# Mutating an antibody Fv against ferrous iron transport protein A

The target is bacterial ferrous iron transport protein A: MMPLTLASVGEENIIKKVGGRPDVKKHLENLGFVAGGSVTVITMMGGNVIVNVKEARVAISKEMAQKIMI

The starting Fv, numbered sequentially along each chain: VH: EVQLVESGGGLVKPGGSLRLSCAASGFTYKALEMHWVRQTPEKRLEWVATIIEAIGKIYFPDSVKGRFTISRDNAKNSLYLQMNSLRAEDTAVYYCARDYFSYDEPGPQGMAVWGQGTTVTVSS VL: DIVMTQTPLSLSVTPGQPASISCKSSQRVEDSDGDTFLNWYLQKPGQSPQLLIYYASDRASGVPDRFSGSGSGTDFTLKISRVEAEDVGVYYCMQLLEYPDTFGGGTKVEIK

Backbone model:
């Protein structure tokens, strides 16, 4: 199990766990990050990670991406 | 290396105001969960504020809600705690703290990295 | 608010002997995923608090393995298998499941 920040760009991964406090977990779930769901890193730009999740392009900080375990 | 340095503490009369600063190096505030915690003269720790930039939320306990506010200055990489209508019970050492961050592994939740503290004394 | 109760208030330990600190919460500090939001901190004399344990049992980076956390639900324990002089200070538990985040009252550990 590794954080999303270590994923290879363009590679589809399955989310194993979403970490963080309950309000942070809920926020990430509302953006589409759920255990069992798919995520693909499109690019990493400065402090942000751009991903495809649930057929949507979403930007999250690297600190938030670290809470998503694949 | 991550460092947090608090400043702005001092002696103030009841009803007065102070602004505390937390200067950060080695990371940016915009991407992190940041907290203020105070330690009373009796050595009790009391959570004072949390800002979670990524979800746009700011939290305060009832004891300071309406009197304290948080703001930031991204150009100075600094977080501020504005304290108004100060009371004797607000006397404490004020720490800023942040969650852990590492690109290599998941880190702890909560107040993983603490500054050295700044002392606020509210007295007649 | 979740009340955190620590016992004992102070503990005097012979070097090399074990120490055990209890933290009880007024309600469960576990979320729906089964994660337990319970941290332990040590404040050495003249220093700011430092994180020892998160998620009830996970050691923070650089914390010696003589420190171990255990417990679930409402009952938590921090153990030091062999107390060293550098372990002197005040230990605090904290819950961060629900706002307001709340700390235990502290347990002072001394060497005798």
């Amino acid at each position: 199990m590794m954080p999303l920040t270590l994923a290879s760009v363009g590679e589809e991964n399955i989310i194993k766990k979403v970490g963080g406090r309950p309000d942070v977990k809920k926020h990430l779930e509302n953006l589409g990050f759920v255990a069992g769901g798919s995520v693909t890193v499109i690019t990493m730009m400065g402090g942000n990670v751009i991903v495809n999740v649930k057929e949507a392009r979403v930007a999250i900080s690297k600190e938030m991406a670290q809470k998503i375990m694949i | 290396e991550v460092q947090l340095v608090e400043s702005g503490g001092g002696l103030v009369k009841p009803g007065g105001s102070l602004r505390l600063s937390c200067a950060a190096s080695g990371f940016t505030y915009k991407a992190l969960e940041m907290h203020w915690v105070r330690q009373t003269p009796e050595k009790r720790l009391e959570w004072v504020a949390t800002i979670i930039e990524a979800i746009g939320k700011i939290y305060f306990p009832d004891s300071v809600k309406g009197r304290f506010t948080i703001s930031r200055d991204n150009a100075k990489n600094s977080l501020y705690l504005q304290m108004n209508s100060l009371r004797a019970e607000d006397t404490a050492v004020y720490y800023c703290a942040r969650d852990y961050f590492s690109y290599d592994e998941p880190g702890p939740q909560g107040m993983a990295v603490w500054g050295q503290g700044t002392t606020v004394t509210v007295s007649s | 608010d979740i009340v955190m109760t620590q016992t004992p208030l102070s503990l005097s330990v012979t070097p090399g002997q074990p120490a055990s600190i209890s933290c009880k919460s007024s309600q469960r500090v576990e979320d729906s995923d089964g994660d337990t939001f319970l941290n332990w901190y040590l404040q050495k004399p003249g220093q700011s608090p430092q994180l020892l344990i998160y998620y009830a049992s996970d050691r923070a980076s650089g914390v010696p393995d003589r420190f171990s956390g255990s417990g679930s639900g409402t009952d938590f324990t921090l153990k030091i298998s062999r107390v060293e002089a550098e372990d002197v200070g005040v230990y605090y538990c904290m819950q961060l499941l629900e706002y307001p985040d709340t700390f235990g009252g502290g347990t002072k550990v001394e060497i005798k």

All structures, and all calls on whether binding rises, falls or holds, are computed rather than measured.

## VH Gln109→Asp + VL Tyr99→His

VH Gln109 touches target Gly20 and hydrogen-bonds to Lys67; VL Tyr99 hydrogen-bonds to target Arg21. Do these mutations reduce affinity?

No, predicted affinity rises sharply, and this variant becomes the template. VH Asp109 salt-bridges target Lys67 and rests against Gly20 and Arg21, while VL His99 only grazes the target. The new charge pair plausibly outweighs the lost tyrosine contacts, though neither mutation is tested alone.

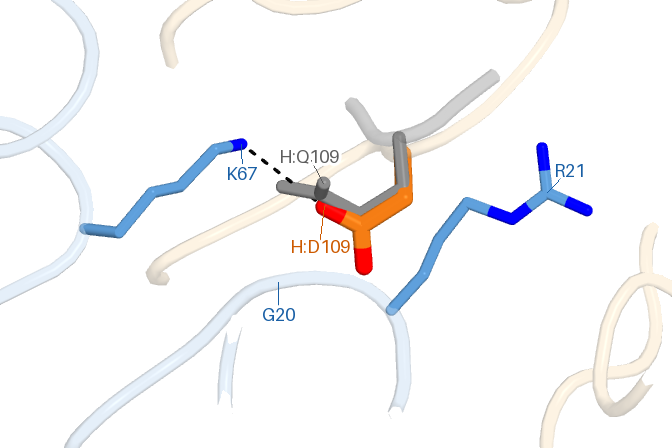
VH Gln109→Asp, old side chain gray and new orange, with target Gly20, Arg21 and Lys67 in blue. Only one of the repeated predictions is pictured each time, with dashes for its possible hydrogen bonds; the text follows the consensus of the predictions, so the two can differ.

## VH Pro106→Lys + VL Leu97→Tyr

VH Pro106 contacts target Lys17, Gly19, Lys67 and Met69; VL Leu97 brushes target Pro22. Is this variant a worse binder than the template?

Yes, it is predicted to be far worse. VH Lys106 loses proline's contacts and sits near target Lys17, suggesting charge repulsion. VL Tyr97 adds no contact.

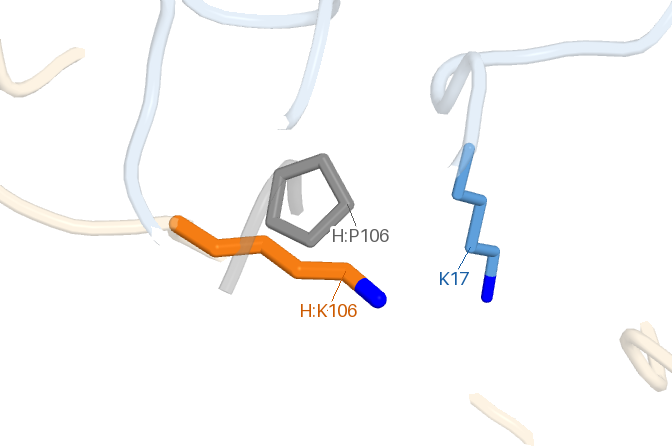
VH Pro106→Lys near target Lys17, with the old binder overlaid on the new pose.

## VL Phe37→Tyr + VL Leu96→Thr + VL His99→Trp

VL Phe37 covers target Gly20, Arg21 and Pro22. VL Leu96 holds that arginine through packing and a backbone hydrogen bond, while VL His99 skims it. What's the verdict?

Unfavourable, with weaker predicted binding. VL Tyr37 and Trp99 gain hydrogen bonds, but VL Thr96 nearly lets go of target Arg21, which may cost more.

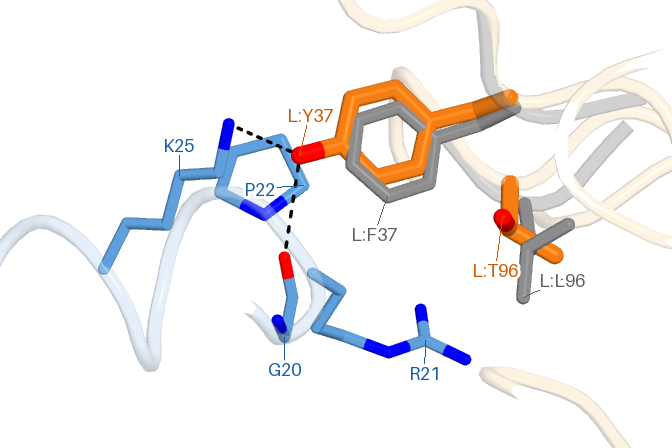
VL Phe37→Tyr + VL Leu96→Thr with target Gly20, Arg21, Pro22 and Lys25.

## VH Tyr100→Glu + VL Asp33→Ser + VL His99→Tyr

VH Tyr100 has no lasting contact, VL Asp33 salt-bridges target Lys25, and VL His99 grazes target Arg21 and Asp23. Would you call the result a stronger or weaker binder?

Stronger, by prediction, and it becomes the template. VL Tyr99 lies against target Arg21, VL Ser33 hydrogen-bonds to target Lys25, and VH Glu100 just reaches target Lys67. Restored aromatic packing and an acid near lysine may both help.

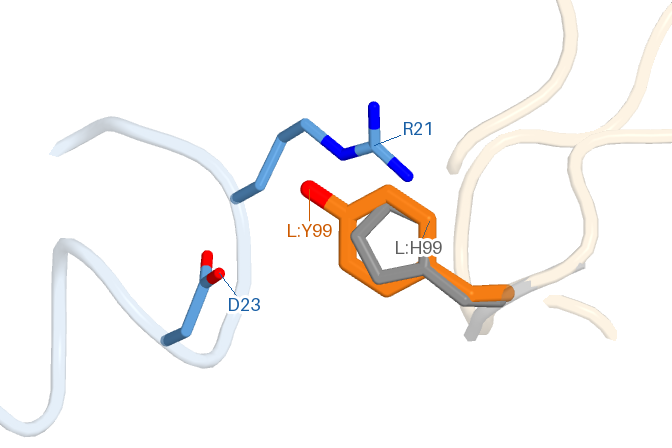
VL His99→Tyr with target Arg21 and Asp23.

## VH Ala54→His + VH Pro106→Tyr + VL Leu97→Thr

VH Ala54 touches target Met64, VH Pro106 nestles among target Lys17, Gly19, Lys67 and Met69, and VL Leu97 brushes target Pro22. Does this round compromise binding?

Yes, modelled binding weakens. VH His54 adds contacts with target Ser61 and Glu63, and VH Tyr106 hydrogen-bonds to target Gly20's backbone. However, VH Lys30 loses its salt bridge to target Glu63, perhaps because the bulkier residues shift the fit.

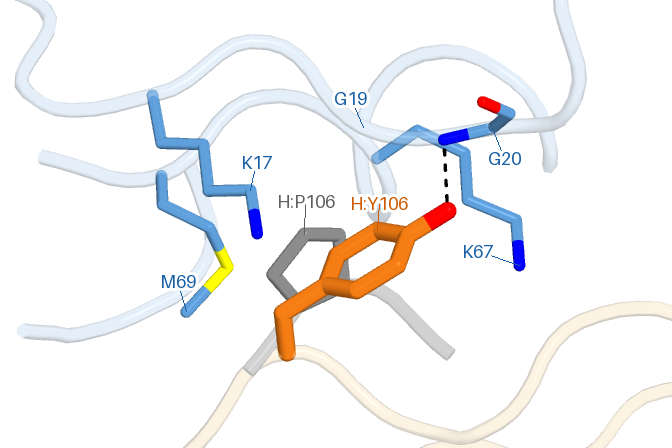
VH Pro106→Tyr with target Lys17, Gly19, Gly20, Lys67 and Met69.

## VH Asp109→Arg + VL Asp35→Asn + VL Phe37→Tyr

VH Asp109 pairs with target Lys67, and VL Asp35 with target Lys17 and Lys25; VL Phe37 covers target Gly20 through Pro22. Is this variant worth synthesizing for tighter binding?

No, it is expected to bind far worse. No reliable pose emerges, so its contacts are unknown. Removing two acids and adding arginine probably suits this lysine-rich surface poorly.

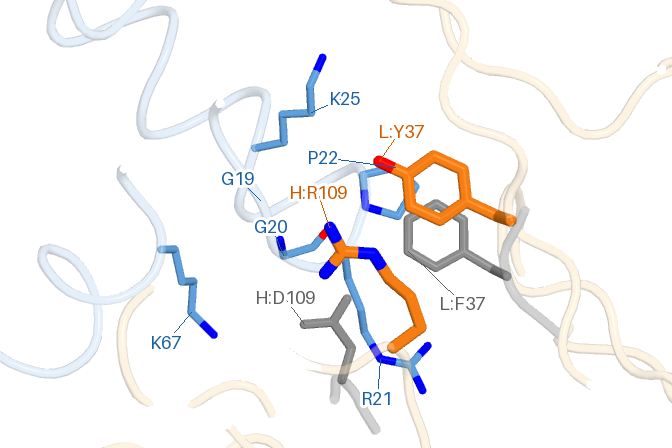
VL Phe37→Tyr + VH Asp109→Arg with target Gly19 through Pro22, Lys25 and Lys67.

## VH Leu32→Tyr + VH Tyr59→Asp + VH Pro106→Trp

VH Leu32 sits against target Val24, Glu63, Met64 and Lys67; VH Tyr59 hydrogen-bonds to target Asp23; VH Pro106 touches target Lys67 and its surroundings. Do these mutations reduce affinity?

Yes, predicted affinity falls steeply. VH Tyr32 and Asp59 make no stable contact, and VH Trp106 trades target Lys67 for Val18. Tyrosine may not fit leucine's space, and aspartate may repel target Asp23.

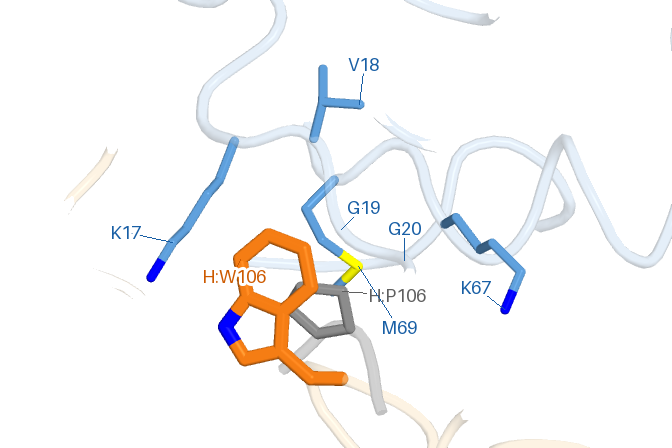
VH Pro106→Trp with target Lys17 through Gly20, Lys67 and Met69.

## VH Asp99→Ser + VH Asp109→His

Both aspartates salt-bridge target Lys67. Is this variant worse at binding than the template?

Yes, far worse in the model. VH Ser99 disengages and VH His109 only skims target Arg21. Target Lys67 loses both acidic partners, the likely cause.

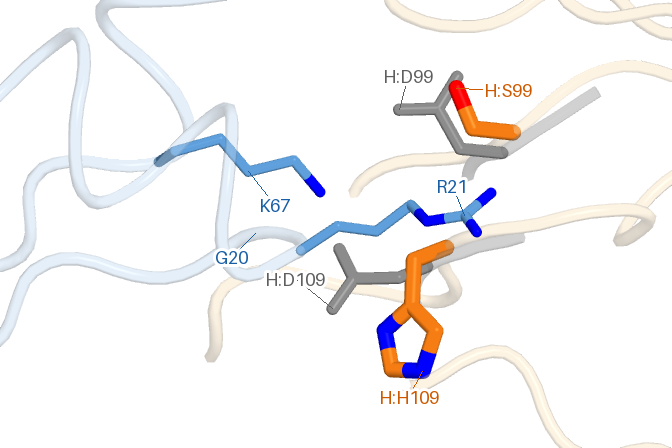
VH Asp99→Ser + VH Asp109→His with target Gly20, Arg21 and Lys67.

## VH Ala54→Ile + VH Tyr59→Phe

VH Ala54 meets target Met64, and VH Tyr59 hydrogen-bonds to target Asp23. What's the verdict on this pair?

Unfavourable: computed binding is weaker. VH Phe59 lacks the hydroxyl for that bond. VH Ile54 reaches target Glu63, which again loses its salt bridge to VH Lys30. Either loss could be responsible.

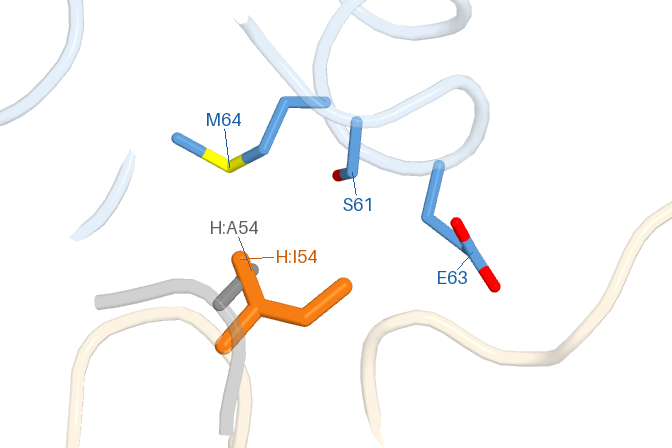
VH Ala54→Ile with target Ser61, Glu63 and Met64.

## VH Leu32→Val + VH Tyr59→His + VL Leu97→Trp

VH Leu32 spans target Val24, Glu63, Met64 and Lys67; VH Tyr59 bonds to target Asp23; VL Leu97 brushes target Pro22. Would the result bind more strongly or more weakly?

Much more weakly, by prediction. VH His59 keeps the hydrogen bond and VL Trp97 settles onto target Pro22, but VH Val32 merely grazes target Glu63. Valine seems too short to replace leucine.

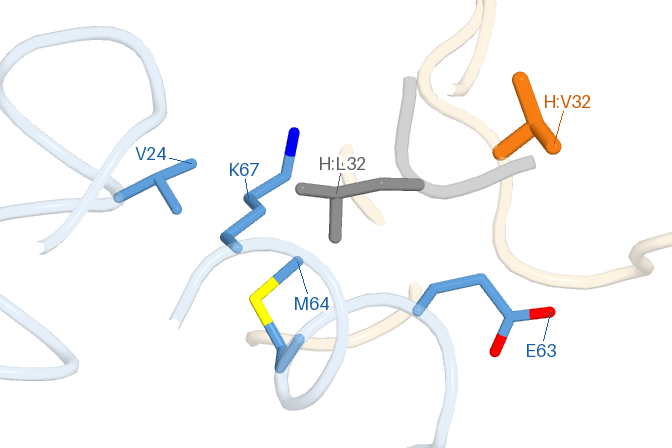
VH Leu32→Val with target Val24, Glu63, Met64 and Lys67.

## VL Ser33→Asp + VL Phe37→Tyr

VL Ser33 hydrogen-bonds to target Lys25, and VL Phe37 lies over target Gly20 through Pro22. Do these mutations compromise binding?

No, predicted binding roughly matches the template, which is kept. VL Asp33 salt-bridges target Lys25, while VL Tyr37 hydrogen-bonds to that lysine and target Gly20's backbone. These polar contacts may only repay the cost of displacing water.

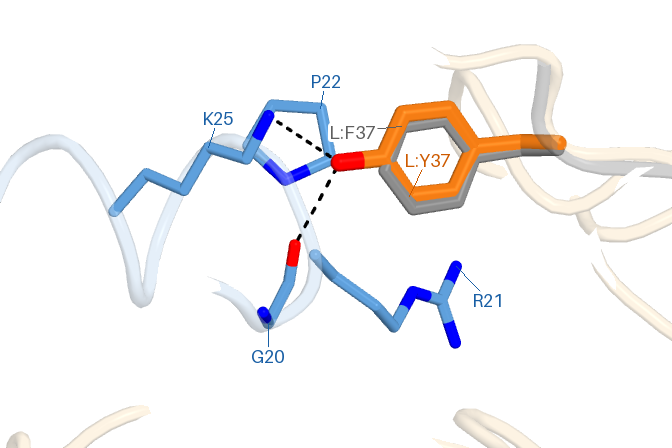
VL Phe37→Tyr with target Gly20, Arg21, Pro22 and Lys25.

## VH Asp109→Tyr + VL Asp35→Thr + VL Tyr99→Gly

VH Asp109 pairs with target Lys67, and VL Asp35 with target Lys17 and Lys25; VL Tyr99 leans on target Arg21. Is this variant worth making if tighter binding is the goal?

No, expected binding is far poorer. VH Tyr109 still touches target Gly20 and Arg21, but both positions' salt bridges vanish and VL Gly99 loses contact. Lost charge pairing and packing probably combine.

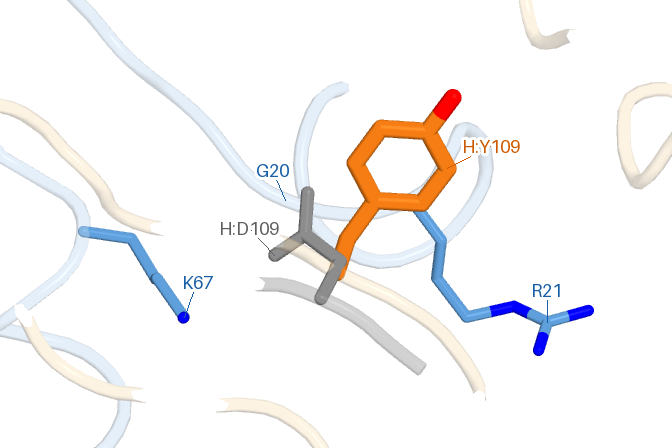
VH Asp109→Tyr with target Gly20, Arg21 and Lys67.

## VH Ser102→Leu + VH Tyr103→Ile + VH Asp109→Gln

VH Ser102 has no regular partner, VH Tyr103 touches target Leu6, and VH Asp109 salt-bridges target Lys67. Does this round reduce affinity?

Yes, predicted affinity decreases. VH Leu102 and Ile103 make only glancing contacts. Neutral VH Gln109 stays against target Gly20 and Arg21 but forfeits the salt bridge, a plausible contributor.

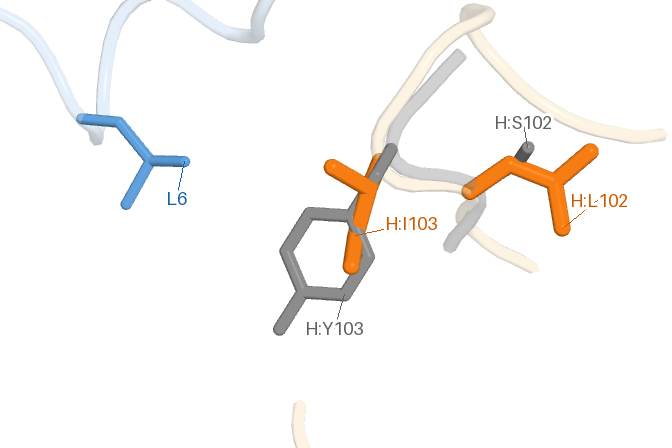
VH Ser102→Leu + VH Tyr103→Ile with target Leu6.

## VH Tyr103→Asp + VL Ser33→Asp + VL Phe37→Tyr

VH Tyr103 meets target Leu6, VL Ser33 bonds to target Lys25, and VL Phe37 covers target Gly20 through Pro22. Is this variant worse than the template?

No, it is predicted to be about equivalent, and the template stays. VL Asp33 and Tyr37 repeat their earlier polar contacts, while VH Asp103 only skims the target. Since the VL pair alone is also neutral, the contact with target Leu6 looks dispensable.

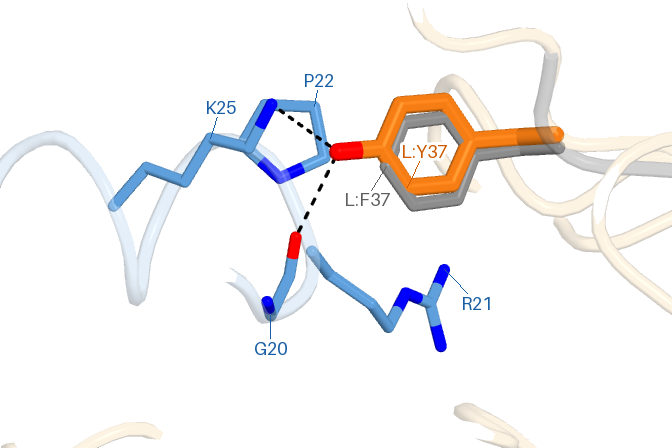
VL Phe37→Tyr beside target Gly20, Arg21, Pro22 and Lys25.

## VL Ser33→Asp + VL Tyr99→Trp

VL Ser33 hydrogen-bonds to target Lys25, and VL Tyr99 rests on target Arg21. What's the verdict?

Neutral: computed binding is essentially unchanged. VL Asp33 salt-bridges the lysine, and VL Trp99 keeps the arginine contact while hydrogen-bonding to target Asp23. Either large aromatic ring seems to serve.

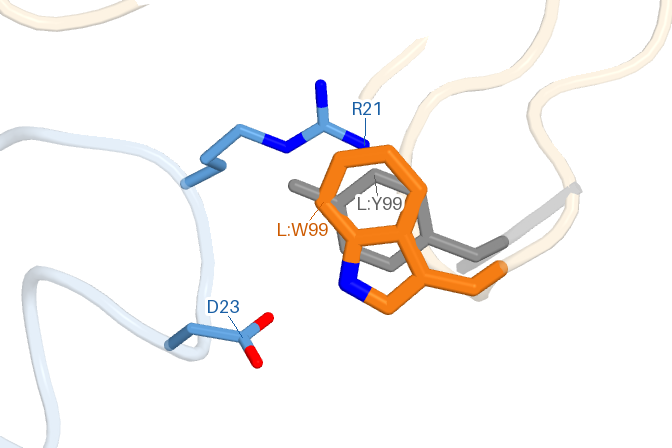
VL Tyr99→Trp with target Arg21 and Asp23.

## What this target wants

The best design comes from round four and is predicted to bind far better than the start. It carries VH Tyr100→Glu + VH Gln109→Asp + VL Asp33→Ser: VH: EVQLVESGGGLVKPGGSLRLSCAASGFTYKALEMHWVRQTPEKRLEWVATIIEAIGKIYFPDSVKGRFTISRDNAKNSLYLQMNSLRAEDTAVYYCARDEFSYDEPGPDGMAVWGQGTTVTVSS VL: DIVMTQTPLSLSVTPGQPASISCKSSQRVEDSSGDTFLNWYLQKPGQSPQLLIYYASDRASGVPDRFSGSGSGTDFTLKISRVEAEDVGVYYCMQLLEYPDTFGGGTKVEIK

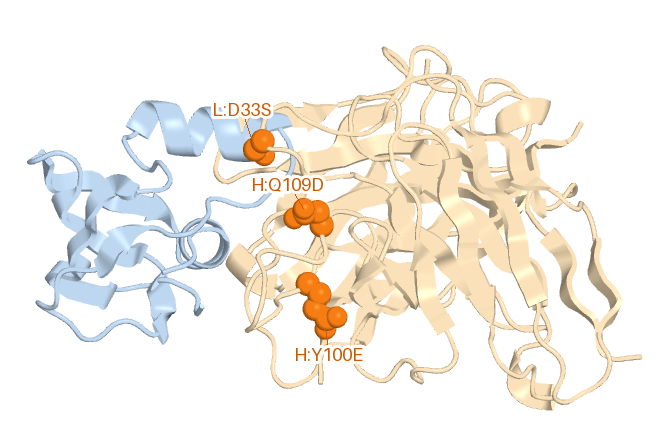
The final complex, target pale blue and binder pale orange, with side chains that differ from the start as orange spheres.

The predictions favour acids facing the target's basic residues: VH Asp99 and Asp109 at target Lys67, VL Asp35 at target Lys17 and Lys25, and, though never varied, VH Glu33 and VL Asp101 at target Arg21. They also favour VL Leu96 and aromatic rings at VL 37 and 99 around that arginine, a hydrogen-bond donor at VH 59, and closely fitting VH Leu32, Ala54 and Pro106. VL 33 and VH 103 appear more tolerant.

They disfavour removing the acids at VH 99, VH 109 or VL 35, placing positive charge at VH 106 or 109, resizing VH Leu32, and enlarging VH 54 or 106. Because every round combines mutations, these single-position preferences remain inferences.